The target is a DUF7673 domain-containing protein from Gammaproteobacteria: MEIIINHRELAASTCIPESMKETLAVALQYCLKVAVSQDTSGARVVAQGLLSAYNGQRFQFNVSDLALLDAVLCENLLDVFRLRHLGREPHMLILNGGAVFEHLALVWGLEGQRGES

The starting binder is an antibody Fv: VH: QVQLVQSGAEVKKPGSSVKVSCKASGGSLINHEVGWVRQAPGQGLEWVGSVIFYFEAANYARKFQGRVTITADKSSNIAYMELTSLRFEDTAVYYCARTRDSDDDDLVIRNYVAFGVWGQGTTVTVSS VL: QSALTQPPSASGSPGQSVTISCTGTYNDVEDIDYVSWYQQHAGKVPKLMIFETNKRPSGVPDRFSGSKSGNTASLTVSGLQAEDEADYYCSSLDWSKETLVFGGGTKLTVL

The site combines the target's N-terminal stretch, Met1 to Arg8, with helical residues such as Gln29, Val36 and His103 and a loop around Leu95. Numbering is sequential along each chain, and binder residues are marked VH or VL. All structures and outcomes here are model predictions, with nothing measured experimentally. Each variant is compared with the baseline, the best design so far.

## VL position 32

What does I32L do in CDR-L1, where VL Ile32 only grazes the target's Arg8? Predicted binding is essentially unchanged. The leucine makes no lasting target contact, so its shape probably matters little.

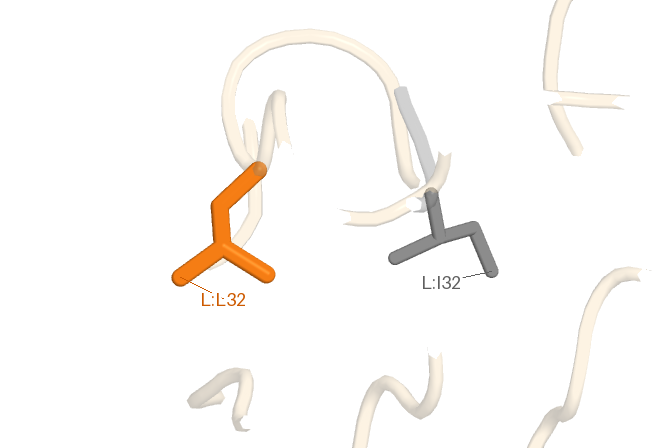
VL I32L, with the old binder overlaid on the new pose, follows the scheme of gray for old side chains, orange for new and blue for target residues, though none is near enough to draw here. The close-ups each come from a single predicted structure, whose polar contacts are dashed; the discussion ignores those that don't recur across predictions.

## VH position 111

VH Asn111 in CDR-H3 rests against the target's His7, so how does N111V fare? It ranks far worse, and the model cannot place the binder reliably. A branched, nonpolar side chain may suit neither the histidine nor the loop's shape.

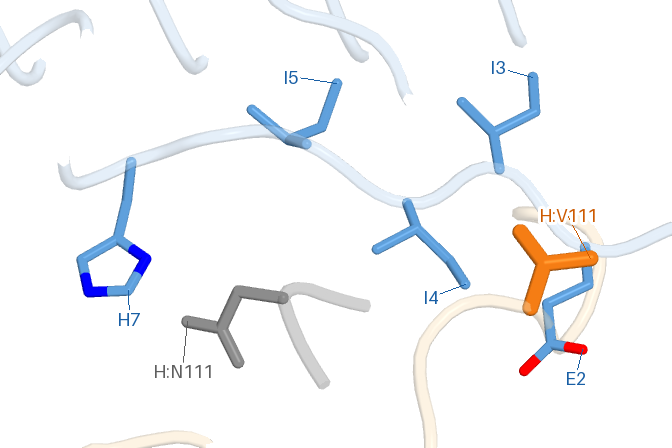
VH N111V is overlaid on the baseline pose beside target residues Glu2 to Ile5 and His7.

## VH position 33

VH Glu33 in CDR-H1 has a backbone-mediated hydrogen bond with the target's Glu2, whose negative charge lies near its own. What follows from E33I? Predicted binding improves, and this variant becomes the baseline. Isoleucine keeps the bond and packs against Glu2 and Ile4, while VH Val113 also reaches Ile4. Replacing charge repulsion with nonpolar contact is the likely benefit.

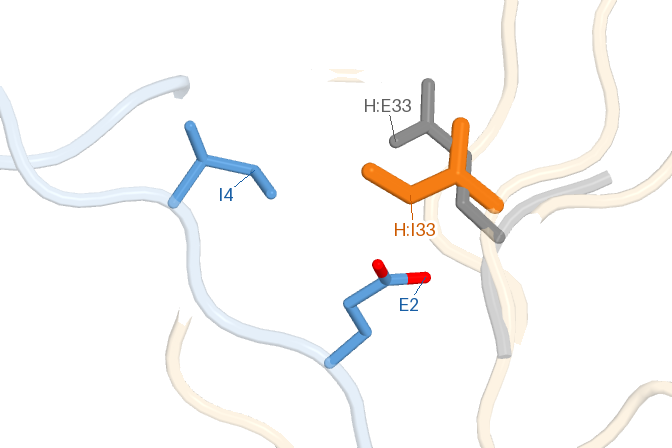
VH E33I is shown with target Glu2 and Ile4.

## VL position 26

Does Y26F matter in CDR-L1, where VL Tyr26 has no persistent target contact? The variant ranks about level, so the baseline stays. Phenylalanine makes no lasting contact either, suggesting that the hydroxyl contributes little.

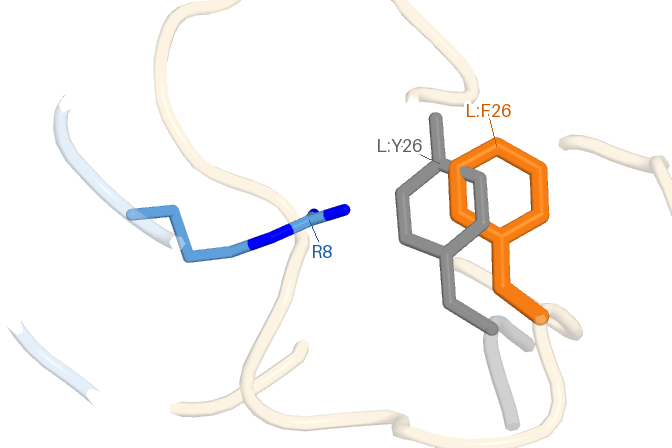
VL Y26F is shown with target Arg8.

## VH positions 109 and 113

In CDR-H3, VH Ile109 lies against the target's Ile5 and Gln29, and VH Val113 against Ile4. What happens with I109V and V113I together? The pair ranks better, and both are carried forward.

VH Val109 adds Ile3 to its contacts, and VH Ile113 stays on Ile4. VL Asp33 and VL Tyr34 engage His7, and VH Phe55 meets Val36. Meanwhile, VH Ala57 leaves Asn96, and VH Asp104 loses a salt bridge to Lys33. The loop may sit more snugly, but neither substitution can be credited alone.

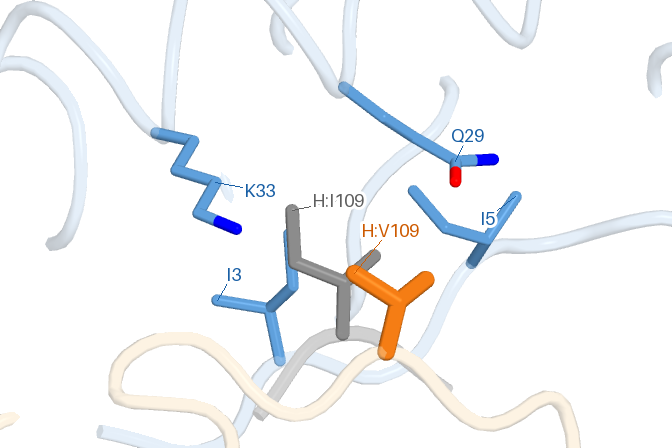
VH I109V is shown with target Ile3, Ile5, Gln29 and Lys33.

## VH position 113

How does I113W affect the spot where VH Ile113 meets the target's Ile4? Predicted binding is greatly reduced, with no dependable pose. Valine and isoleucine both fit here, so tryptophan is probably too bulky.

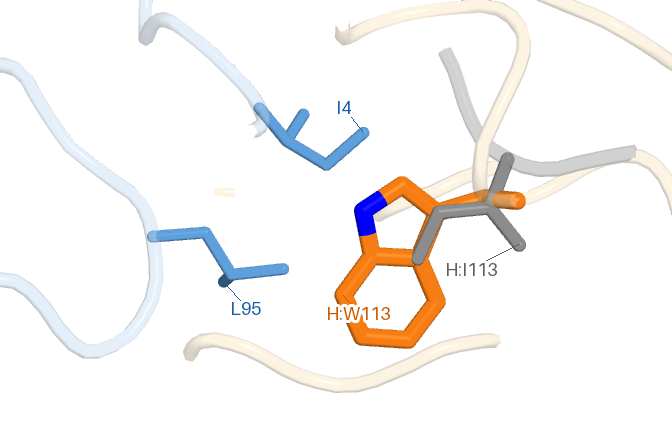
VH I113W is overlaid on the baseline pose near target Ile4 and Leu95.

## VL position 95

VL Trp95 in CDR-L3 spans the target's Ile4, Ile5, Asn6 and Leu95. What does W95L bring? The variant ranks much worse, and its placement is uncertain. Leucine is hydrophobic too, but likely cannot cover the same surface as the broad indole ring.

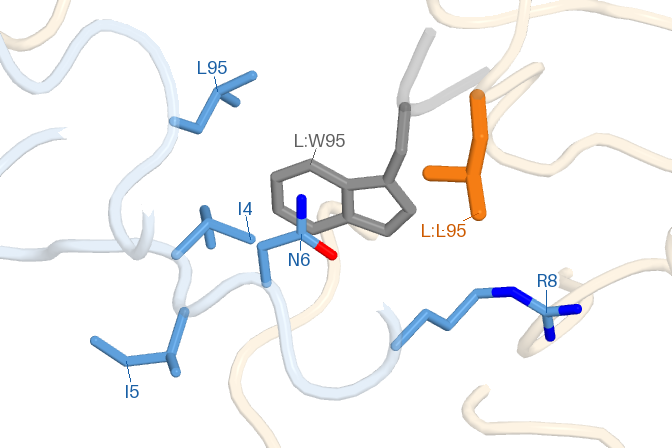
VL W95L is overlaid on the baseline pose with target Ile4, Ile5, Asn6, Arg8 and Leu95.

## VH position 108

What about V108H in CDR-H3, where VH Val108 touches the target's Glu2 and pairs backbone to backbone with Met1 and Ile3? Predicted binding falls sharply, and no trustworthy pose emerges. Valine favors an extended backbone, and the larger, polar histidine may disturb this strand-like pairing.

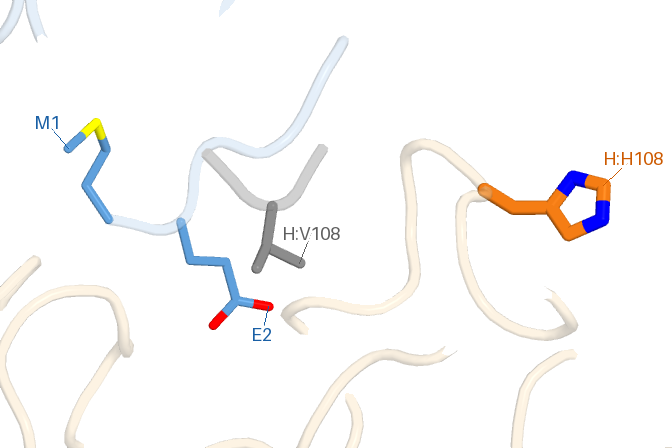
VH V108H is overlaid on the baseline pose beside target Met1 and Glu2.

## VL position 31

VL Asp31 in CDR-L1 makes a backbone-mediated hydrogen bond with the target's Arg8. What is the effect of D31N? It ranks worse. Asparagine only brushes Arg8, and VH Val109 loses Ile3, although VH Ala57 regains Asn96. The negative charge probably helps hold this loop near the arginine.

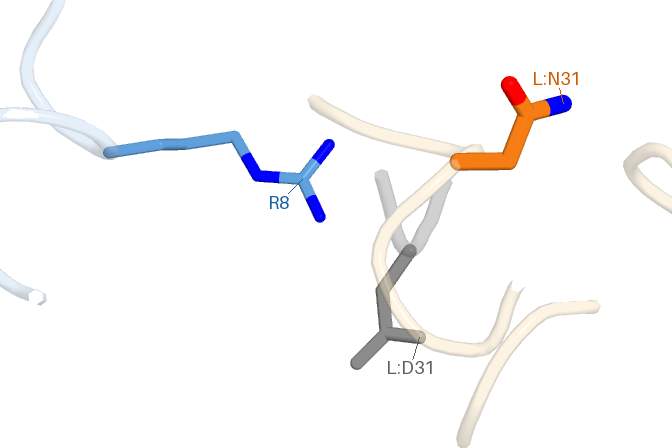
VL D31N is shown with target Arg8.

## VH positions 109 and 110

VH Val109 contacts the target's Ile3, Ile5 and Gln29, while VH Arg110 forms a salt bridge with Glu2 and backbone bonds with Ile3 and Ile5. How do V109I and R110G fare together? Predicted binding is heavily reduced, leaving no reliable pose. Earlier designs accommodate VH Ile109, so suspicion falls on glycine, which removes the charge and loosens the backbone. The pairing prevents a firm attribution.

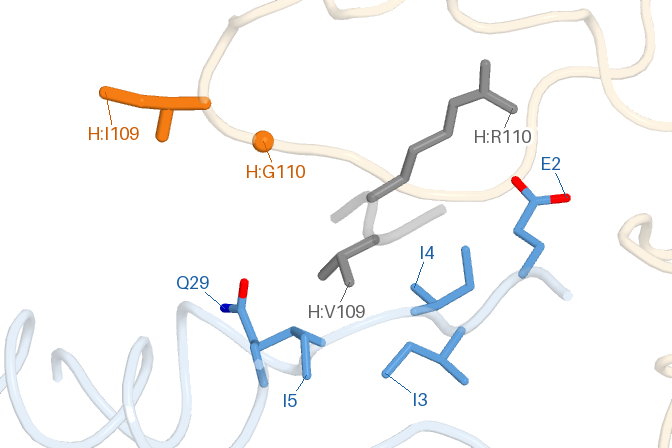
VH V109I and R110G are overlaid on the baseline pose with target Glu2 to Ile5 and Gln29.

## VL position 95 again

What does W95Y do where VL Trp95 covers the target's Ile4, Ile5, Asn6 and Leu95? This variant ranks far worse, with no convincing placement. Together with the leucine result, this suggests that tryptophan's size and shape matter beyond aromaticity or hydrophobicity alone.

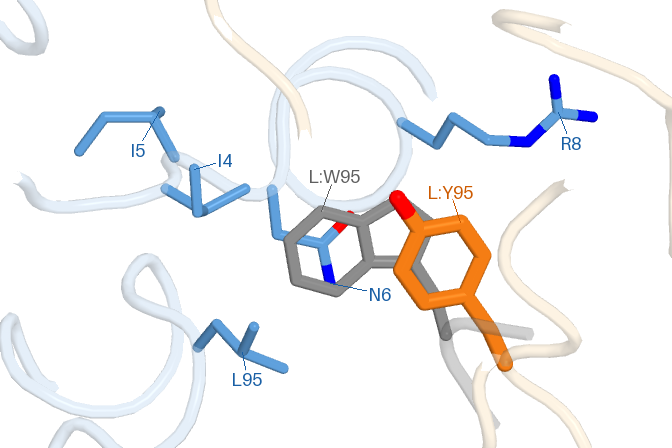
VL W95Y is overlaid on the baseline pose with target Ile4, Ile5, Asn6, Arg8 and Leu95.

## VH position 54 and VL position 32

VH Tyr54 in CDR-H2 leans on the target's Met1 and hydrogen-bonds to the backbone of Val36, while VL Ile32 skims Arg8. What comes of combining VH Y54K with VL I32L? Predicted binding drops steeply.

Lysine keeps both of tyrosine's interactions, and leucine gains a backbone-mediated bond with Arg8. VH Asn31 gains backbone bonds to Met1 and Glu2, while VH Ile33 loses its bond to Glu2. These contacts do not explain the drop. Since I32L alone is neutral on an earlier baseline, a charge in nonpolar surroundings is a plausible but unproven cause.

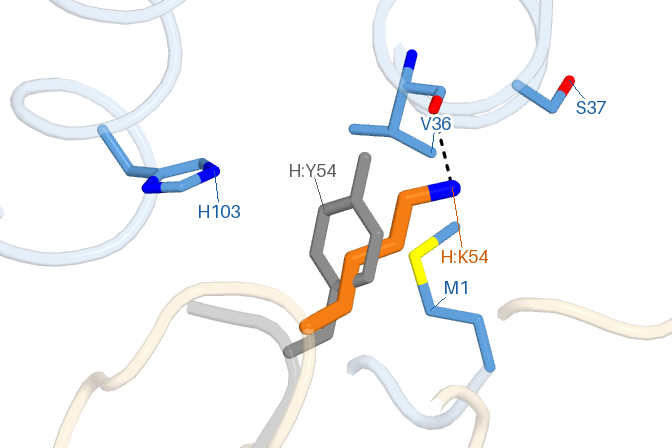
VH Y54K is shown with target Met1, Val36, Ser37 and His103.

## VH position 54

How does Y54I alone change things where VH Tyr54 meets the target's Met1 and the Val36 backbone? It ranks far better and becomes the baseline.

Isoleucine gives up the hydrogen bond and packs against both Met1 and Val36. Neighboring VH Phe55 gains Leu32 and Leu104, and VH Asn31 forms a backbone bond with Glu2. VH Ile33 loses its Glu2 bond, and VH Leu107 leaves Met1 and Ile3. A compact hydrophobic residue may let the adjacent phenylalanine settle deeper between the target's helices.

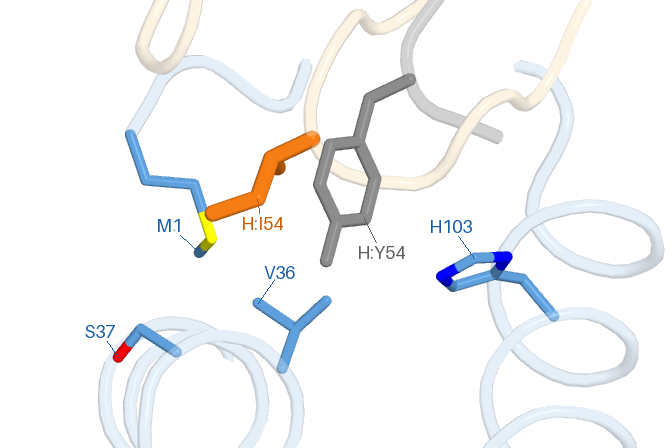
VH Y54I is shown with target Met1, Val36, Ser37 and His103.

## VL position 98

VL Glu98 in CDR-L3 lies against the target's Leu95 and hydrogen-bonds to the backbone of Asn96. What does E98H do? Predicted binding is much reduced, and the pose becomes uncertain. Histidine may lack the reach and geometry to preserve that bond.

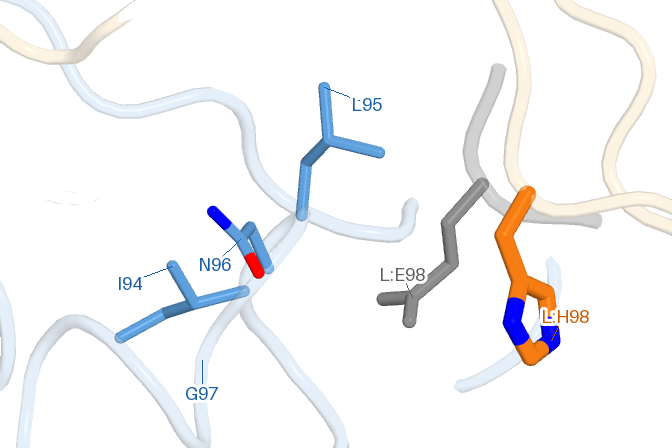
VL E98H is overlaid on the baseline pose beside target Ile94 to Gly97.

## What the target wants

The best design carries VH E33I, Y54I, I109V and V113I, and ranks far better than the start, with a confidently modelled interface: VH: QVQLVQSGAEVKKPGSSVKVSCKASGGSLINHIVGWVRQAPGQGLEWVGSVIFIFEAANYARKFQGRVTITADKSSNIAYMELTSLRFEDTAVYYCARTRDSDDDDLVVRNYIAFGVWGQGTTVTVSS VL: QSALTQPPSASGSPGQSVTISCTGTYNDVEDIDYVSWYQQHAGKVPKLMIFETNKRPSGVPDRFSGSKSGNTASLTVSGLQAEDEADYYCSSLDWSKETLVFGGGTKLTVL

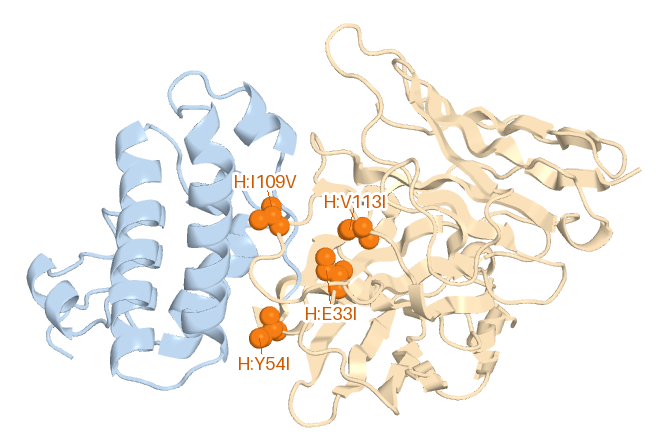
The final complex shows the target in pale blue, the binder in pale orange and the changed side chains as orange spheres.

The predictions favor compact hydrophobic residues along the target's N-terminal stretch: VH Ile33 and VH Ile113 on Ile4, VH Val109 on Ile5, and VH Ile54 on Met1 and Val36. Aromatic bulk suits VH Phe55, against the helices, and VL Trp95, across Ile4 to Asn6 and Leu95.

They also favor complementary charges, with VH Arg110 at the target's Glu2 and acidic VL residues 30, 31 and 33 around Arg8. VH Val108, VH Asn111 and VL Glu98 appear worth keeping, whereas VL positions 26 and 32 tolerate the conservative changes tried.

The predictions argue against an acid at VH 33, tryptophan at VH 113 and smaller residues at VL 95. Less certainly, they discourage lysine at VH 54 and glycine at VH 110.